Target: TetR/AcrR family transcriptional regulator from Streptomycetaceae.

Target sequence: MENAIFEATIDQLTSGGYARLTMEGVAGAARTGKAALYRRWASKDELVIDALDATLPRPYDTPDLGSADLELRQLIELFMGAMNSPTGAAIQTLMGEIDHERAEVFKDFIGQRVIEPTKETILAILRRGADRGDVRPGAATALVADVVPAMLLYQVKICGRENMGPDFGARLLDEVLRPLIRA

Starting binder sequence: SREAKERQLRNLKRFLKVKIRFYTDLIRQAGSNERMRRQLEEQLARAVEEIEEAIREVEEELA

Predicted structure:
Amino acid sequence: MENAIFEATIDQLTSGGYARLTMEGVAGAARTGKAALYRRWASKDELVIDALDATLPRPYDTPDLGSADLELRQLIELFMGAMNSPTGAAIQTLMGEIDHERAEVFKDFIGQRVIEPTKETILAILRRGADRGDVRPGAATALVADVVPAMLLYQVKICGRENMGPDFGARLLDEVLRPLIRA
Amino acid sequence: SREAKERQLRNLKRFLKVKIRFYTDLIRQAGSNERMRRQLEEQLARAVEEIEEAIREVEEELA
Repeated sequence: MENAIFEATIDQLTSGGYARLTMEGVAGAARTGKAALYRRWASKDELVIDALDATLPRPYDTPDLGSADLELRQLIELFMGAMNSPTGAAIQTLMGEIDHERAEVFKDFIGQRVIEPTKETILAILRRGADRGDVRPGAATALVADVVPAMLLYQVKICGRENMGPDFGARLLDEVLRPLIRA
Repeated sequence: SREAKERQLRNLKRFLKVKIRFYTDLIRQAGSNERMRRQLEEQLARAVEEIEEAIREVEEELA
């Protein structure tokens, strides 16, 4: 039941956007009644949040792979993979579509569920690299960790996702992060 | 050190399994969206190749 509702929610976000998403449309696609949805979710915002949370990969730490270069490469690759999933596509549509006032609750959710855990993992990688000797100590900072989510947000919100080539993650590492962090 | 390289190798092999599970779950979520599924399958193939190359390099250093 909930899987069908969440799947329908994600599909409608990616195909028609947030503005066209309705509780009635989701209920129809999931073959259930609108009243059943409203018993569980008071609004489409609550439904969308639960659908995103249920379908996003769980955060995890990148283990010691011997170098920050390899560890960052693997982390960025996973993030780029998730962006190409149905839920990743839905988030990108949502973030590109909504303005400040409409986006506040979604911004808080994405910040806590995706952005902050990613930054924590990056910072851990940088600190481990500084201890190991392959990252300069001055690079192990929260601001340097911000570069990855900041560049992705800039691409999605400003430049348009279609301008991100298949090699964007590798280029972000090679052209920006590696020169910034190299010991 | 040899111990550090052996630990690195174990971590690489464990992380390979993590990446395979990660992509397998995303491919399942893509369902009948063939374009998205194919793209994720291509990313999985590249991700596996990258980790396997890293594994081979560490194995050569330990040989």

All structures and binding effects described here are computed estimates, not measurements, and would need experimental confirmation.

Summarise the binding consequence of the p.Tyr23Lys, p.Leu26Ile and p.Ala30Ile variant, built on the starting binder, for the target.

Prediction: Greatly reduced binding. All three mutations sit on the binder's first helix. Tyr23 hydrogen-bonds to the target's Glu77, both backbone and side chain, and packs against Glu77 and Gly81; Lys23 keeps none of this. Ile26 loses Leu26's contact with the target's Ser85, and Ile30 loses a slight touch on Pro86. Binder Lys19 also drops its salt bridge with Glu77. Losing the aromatic ring at position 23 may contribute, but the mutations are not separated. The starting binder remains the running best.

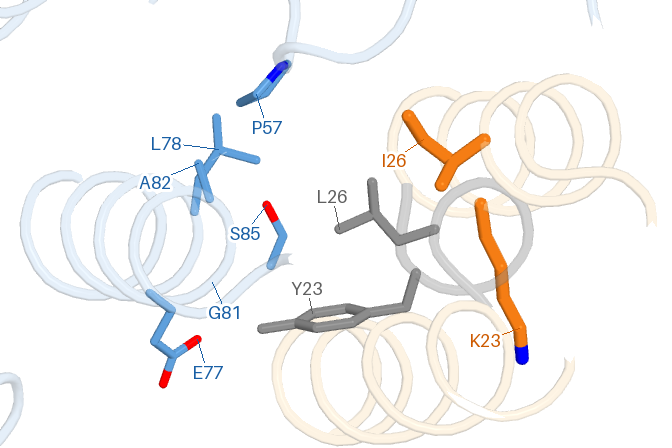
Close-up of p.Tyr23Lys and p.Leu26Ile beside the target's Pro57, Glu77, Leu78, Gly81, Ala82 and Ser85, with the old side chains gray, the new ones orange and the target's residues blue. Throughout, dashed lines are the polar contacts of just the one model drawn; some don't hold up in repeat predictions, and the text doesn't count them.

Does the p.Phe15Tyr, p.Tyr23Phe, p.Leu26Tyr and p.Ile51Val variant of the running best strengthen or weaken the complex with the target?

Prediction: It weakens it. On helix 1, Tyr15 keeps all of Phe15's packing, on the target's Tyr60, Pro63, Leu65 and Gln74. Phe23 trades the hydrogen bonds to Glu77 for packing on Leu78 and Gly81, while Tyr26 leaves Ser85 for Pro57, Gly81 and Ala82. On helix 2, Val51 only grazes Gln74, where Ile51 packs firmly. Binder Glu50 now lies close to the target's Glu77, and those like charges may cost something. The running best stands.

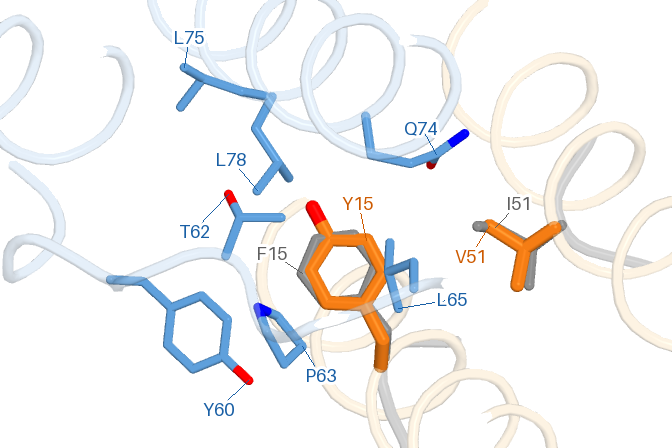
Close-up of p.Phe15Tyr and p.Ile51Val with the target's Tyr60, Thr62, Pro63, Leu65, Gln74, Leu75 and Leu78.

Is the p.Leu12Phe, p.Lys19Arg and p.Leu26Val variant of the running best a neutral change as far as binding goes?

Prediction: No, it's detrimental, and by a large margin. All three positions are on helix 1. Phe12 still packs on the target's Leu65 and adds Leu70, and Val26 keeps Leu26's contact with Ser85. Arg19 retains the hydrogen bond to Gln74 but loses Lys19's salt bridge with Glu77 and its packing on Leu78, even though the positive charge is unchanged. Binder Tyr23 also loses some of its hold on Glu77. These contacts don't account for so large a drop. The running best is unchanged.

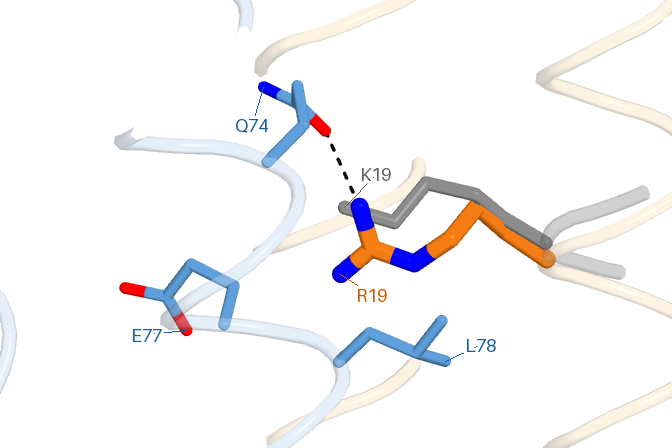
Close-up of p.Lys19Arg with the target's Gln74, Glu77 and Leu78.

Would the p.Asn11Arg, p.Lys19Ala, p.Tyr23His and p.Met36Phe variant hurt how the running best sticks to the target?

Prediction: Yes, it's predicted to hurt. On helix 1, Asn11 packs on the target's Pro63 and hydrogen-bonds to the backbone of Asp64; Arg11 forms a salt bridge with Asp64 instead. Ala19 and His23 leave only faint touches where Lys19 and Tyr23 had bonded to Glu77. On helix 2, Phe36 keeps Met36's packing on Asn84, Ser85 and Pro86 and adds Ala89. The new contacts evidently don't compensate, though the contacts can't say which mutation matters most. The variant is set aside.

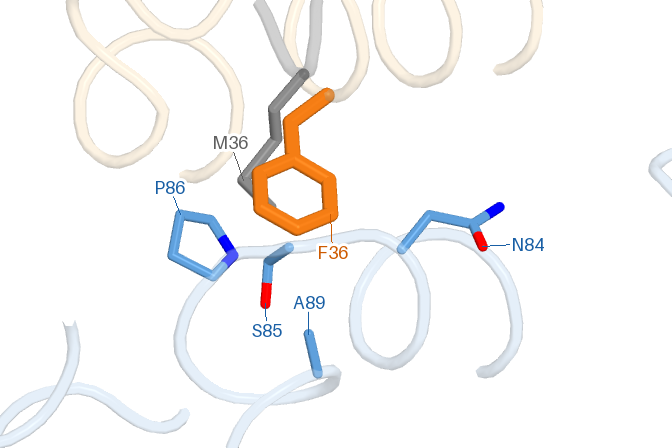
Close-up of p.Met36Phe with the target's Asn84, Ser85, Pro86 and Ala89.

Could the p.Gln8Ile, p.Arg14Glu, p.Gln43Asn and p.Glu60Ala variant weaken the running best's interaction with the target?

Prediction: Unlikely; it should stay similar. On helix 1, Ile8 gives up Gln8's hydrogen bond to the backbone of the target's Leu65 but still packs on Leu65 and Gly66. Glu14 loses a slight touch on Pro63. On helix 2, Asn43 loses Gln43's hydrogen bond to Asn84, and position 60 touches nothing before or after. Binder Arg7 gains a salt bridge with the target's Asp64, an attraction of opposite charges that may offset the losses. With no clear gain, the running best is kept.

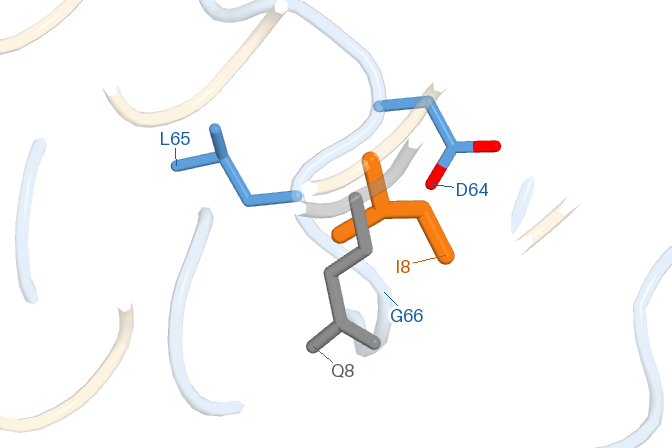
Close-up of p.Gln8Ile with the target's Asp64, Leu65 and Gly66.

Summarise the binding consequence of the p.Leu12Ile, p.Lys19Asp and p.Glu50Asp variant of the running best for the target.

Prediction: Reduced binding. On helix 1, Ile12 packs on the target's Leu65 and also Leu70. Asp19 replaces Lys19's salt bridge with Glu77, hydrogen bond to Gln74 and packing on Leu78 with only light touches on Gln74 and Leu78. On helix 2, Asp50 packs on Arg73, which Glu50 only brushes. Putting a negative charge at position 19, where the partner had been the acidic Glu77, is a plausible cost. The running best stays in place.

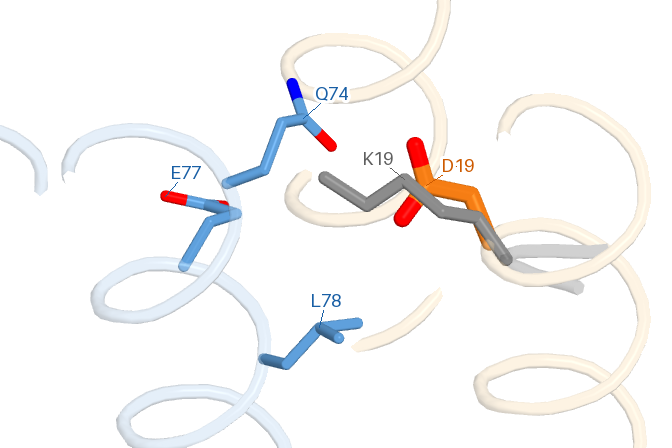
Close-up of p.Lys19Asp with the target's Gln74, Glu77 and Leu78.

Does the p.Phe15Met, p.Tyr23Gln and p.Leu26Met variant of the running best strengthen or weaken the complex with the target?

Prediction: It weakens it, severely. These helix 1 positions normally supply Phe15's packing on the target's Tyr60, Pro63, Leu65 and Gln74, Tyr23's hydrogen bonds to Glu77, and Leu26's contact with Ser85. The model cannot place this variant reliably, so its new contacts can't be read. Two aromatic side chains disappear together, which may matter, but their effects can't be separated. The running best carries on.

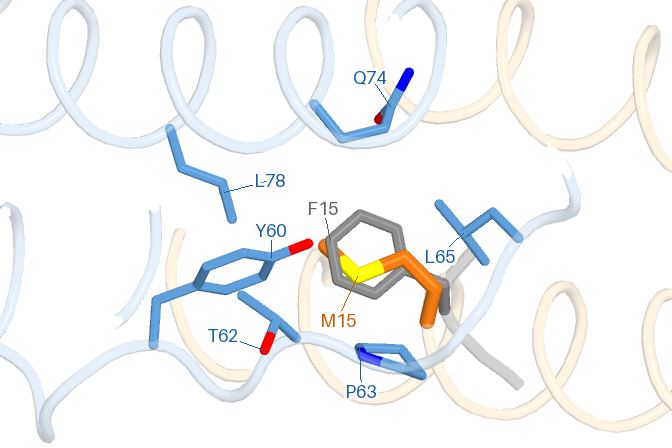
Close-up of p.Phe15Met with the target's Tyr60, Thr62, Pro63, Leu65, Gln74 and Leu78.

Is the p.Asn11Ala, p.Phe15Ile and p.Ala30Trp variant of the running best a neutral change as far as binding goes?

Prediction: No, it's strongly detrimental. All three mutations are on helix 1. Ala11 loses Asn11's packing on the target's Pro63 and its hydrogen bond to the backbone of Asp64. Ile15 retains only Leu65 of Phe15's four partners. Trp30 packs on Glu7, Ile10, Thr55 and Pro86, where Ala30 merely brushes Pro86. The whole binder shifts, and Gln8 loses its contacts with Leu65 and Gly66. The bulk of Trp30 may help displace it, though this isn't isolated. The running best is retained.

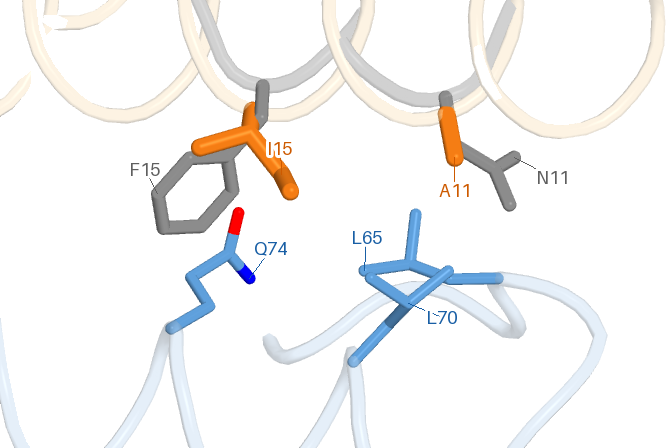
Close-up of p.Phe15Ile and p.Asn11Ala with the target's Leu65, Leu70 and Gln74, the old binder being laid onto the new pose.

Would the p.Asn11Leu, p.Phe15Met, p.Tyr23Asn and p.Ile51Tyr variant hurt how the running best sticks to the target?

Prediction: Yes, it's predicted to hurt badly. On helix 1, the original Asn11 and Phe15 grip the target's loop around Pro63 to Leu65, and Tyr23 bonds to Glu77; on helix 2, Ile51 packs on Gln74. The modelled placement is again too uncertain to show what replaces those contacts. The contacts therefore offer no explanation, and no single mutation can be blamed. The running best remains the starting binder.

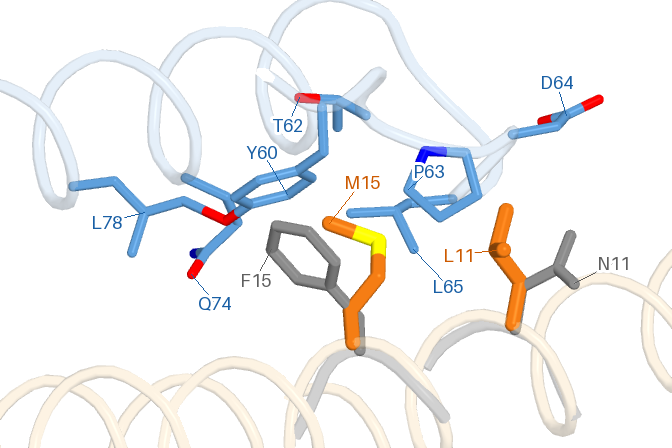
Close-up of p.Phe15Met and p.Asn11Leu with the target's Tyr60, Thr62, Pro63, Asp64, Leu65, Gln74 and Leu78, the variant being laid onto the earlier design's pose.

Could the p.Gln8Arg, p.Lys19Ala and p.Ala47Ser variant weaken the running best's interaction with the target?

Prediction: Unlikely; it should strengthen it. On helix 1, Arg8 keeps Gln8's packing on the target's Leu65 and Gly66 without its hydrogen bond to the backbone of Leu65. Ala19 gives up Lys19's bonds to Gln74 and Glu77 and only grazes Leu78. On helix 2, Ser47 gains a hydrogen bond to Gln74, which Ala47 lacks; its small polar side chain may help. Still, the contacts don't fully explain the gain. All three mutations carry forward in the new running best.

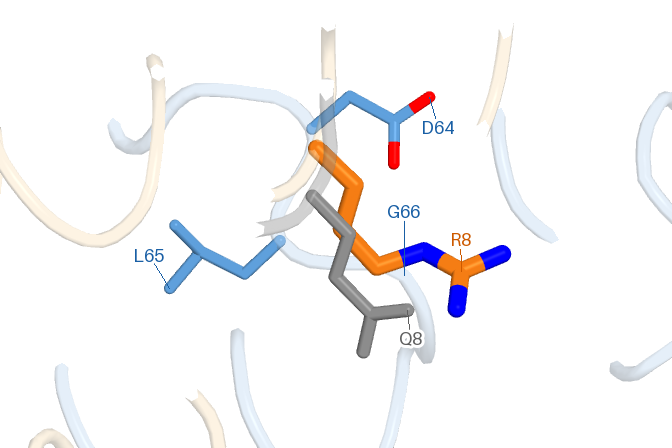
Close-up of p.Gln8Arg with the target's Asp64, Leu65 and Gly66.

Summarise the binding consequence of the p.Arg8Ile, p.Val18Arg, p.Tyr23Phe and p.Asn33Arg variant of the running best for the target.

Prediction: Enhanced binding. On helix 1, Ile8 keeps Arg8's packing on the target's Leu65 and Gly66. Arg18 hydrogen-bonds to the backbone of Asp61, where Val18 had no lasting contact. Phe23 loses Tyr23's hydrogen bond to the backbone of Glu77 but packs on Glu77 and Leu78. In the loop between helices, Arg33 forms a salt bridge with Asp11 and packs on Pro86; Asn33 touched neither. That pairing of opposite charges may contribute, though credit can't be divided. This variant becomes the running best.

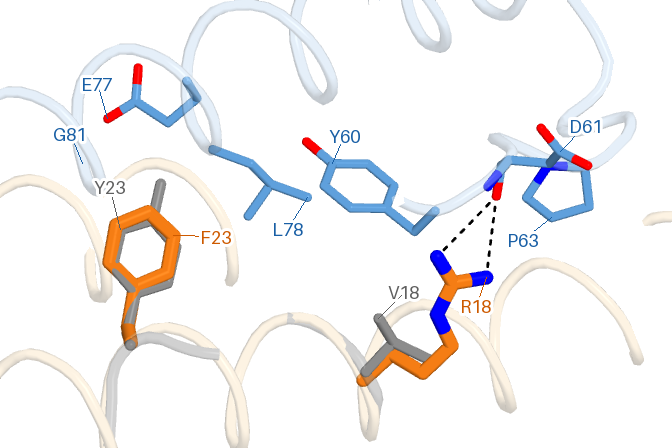
Close-up of p.Tyr23Phe and p.Val18Arg with the target's Tyr60, Asp61, Pro63, Glu77, Leu78 and Gly81.

Does the p.Leu12Lys, p.Arg18Ser, p.Phe23Arg and p.Met36Val variant of the running best strengthen or weaken the complex with the target?

Prediction: It weakens it. On helix 1, Lys12 swaps Leu12's packing on the target's Leu65 for a hydrogen bond to that residue's backbone. Ser18 keeps the hydrogen bond to the backbone of Asp61 and packs on Tyr60 and Asp61. Arg23 bonds to the backbone of Glu77 and still packs on Leu78. On helix 2, Val36 only skims Asn84 and Pro86, where Met36 packs on both and on Ser85. Valine's smaller size may explain that lost contact. The running best is not replaced.

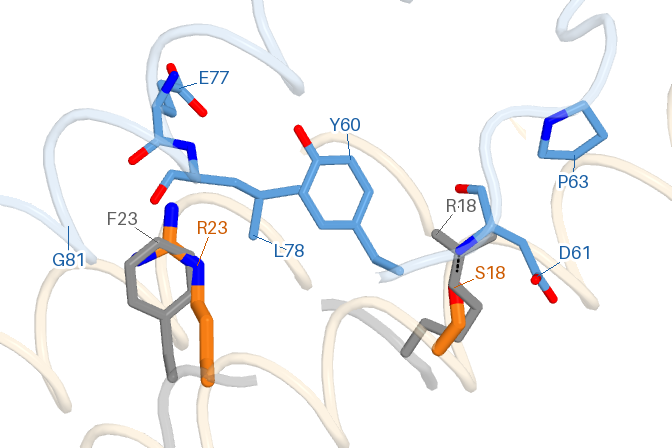
Close-up of p.Phe23Arg and p.Arg18Ser with the target's Tyr60, Asp61, Pro63, Glu77, Leu78 and Gly81.

Is the p.Leu12Phe, p.Phe15Met, p.Phe22Arg and p.Ala54Met variant of the running best a neutral change as far as binding goes?

Prediction: No, it's detrimental, with a large loss. On helix 1, Phe12 moves from the target's Leu65 to Leu70, and Met15 drops Pro63 while keeping Leu65 and Gln74. Arg22 loses Phe22's packing on Pro57, keeps Tyr60 and Leu78, and hydrogen-bonds to the backbone of Arg58. On helix 2, Met54 loses Ala54's slight touch on Leu70. Placing a charge at position 22, among largely nonpolar neighbours, is a likely cost, but not an isolated one. The running best holds.

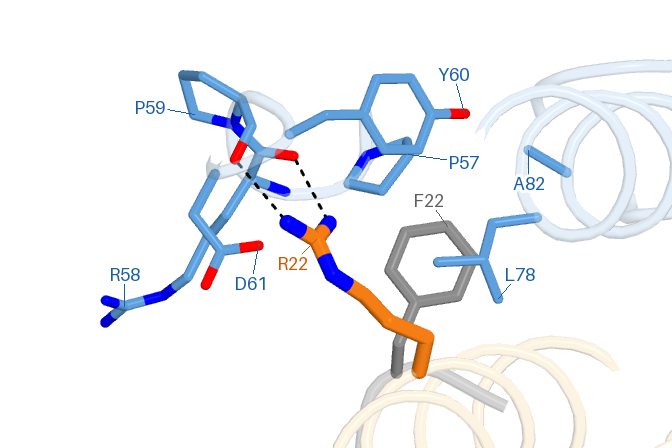
Close-up of p.Phe22Arg with the target's Pro57, Arg58, Pro59, Tyr60, Asp61, Leu78 and Ala82.

Would the p.Leu12Gln, p.Phe15Asp and p.Glu50Ala variant hurt how the running best sticks to the target?

Prediction: Yes, it's predicted to hurt a great deal. On helix 1, Gln12 loses Leu12's packing on the target's Leu65, and Asp15 keeps Pro63 but not Phe15's contacts with Leu65 and Gln74. On helix 2, Ala50 loses both Glu50's packing on Arg73 and its hydrogen bond to Gln74. Replacing a large aromatic side chain with a small charged one probably contributes, alongside the other losses. The variant goes no further.

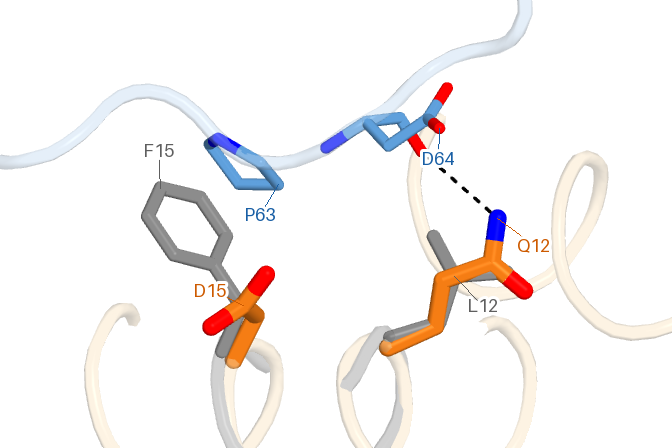
Close-up of p.Phe15Asp and p.Leu12Gln with the target's Pro63 and Asp64, the old binder being laid onto the new pose.

Could the p.Ile8His, p.Leu12Arg, p.Arg46Gln and p.Ile51Thr variant weaken the running best's interaction with the target?

Prediction: Yes, it likely weakens it. On helix 1, His8 keeps Ile8's packing on the target's Leu65 and Gly66 and adds a hydrogen bond to Asp64; Arg12 packs on Leu65 and Leu70. On helix 2, Thr51 exchanges Ile51's packing on Gln74 for a hydrogen bond, while Gln46 loses Arg46's salt bridge with Glu77. Removing that positive charge may be costly, especially as binder Glu50 now sits near Glu77. The running best keeps its place.

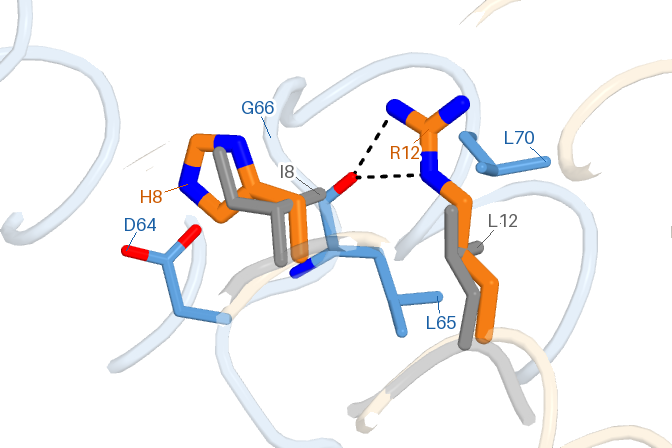
Close-up of p.Ile8His and p.Leu12Arg with the target's Asp64, Leu65, Gly66 and Leu70.

The overall best is therefore the p.Arg8Ile, p.Val18Arg, p.Tyr23Phe and p.Asn33Arg variant, which also carries p.Lys19Ala and p.Ala47Ser.

Final binder sequence: SREAKERILRNLKRFLKRAIRFFTDLIRQAGSRERMRRQLEEQLARSVEEIEEAIREVEEELA

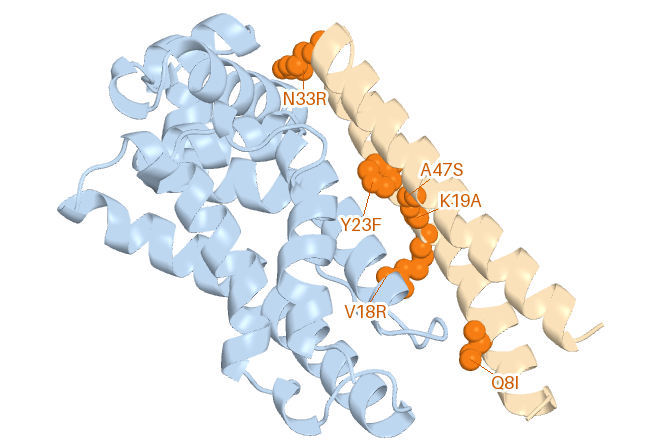
The whole final complex, with the target pale blue, the binder pale orange and the side chains that differ from the start shown as orange spheres.

What does this target want from a binder? The predictions favor a nonpolar stripe along helix 1. Phe15 meets the target's Pro63, Leu65 and Gln74, and every replacement tried there, even Tyr, comes in a weaker variant. Leu12, Phe22 and Leu26 follow the same pattern, though Phe22 is tested only once. Position 8 is more forgiving: Gln, Arg and Ile all keep packing on Leu65 and Gly66. Position 23 accepts Phe in the final design, while Lys, His, Gln, Asn and Arg appear only in weaker variants.

Around that stripe, the predictions favor positive charge facing the target's acids: Arg7 toward Asp64, Arg33 toward Asp11 and Arg46 toward Glu77. Position 19 doesn't need its charge, since Ala19 is in the final design, but Asp19 looks unwise. On helix 2, Met36 and Ile51 supply packing, while Ser47 and Glu50 hydrogen-bond to Gln74.

The changes to avoid are polar or charged replacements within the nonpolar stripe, and extra bulk at position 30. Because mutations always arrive in groups, these are leanings rather than rules for any one position.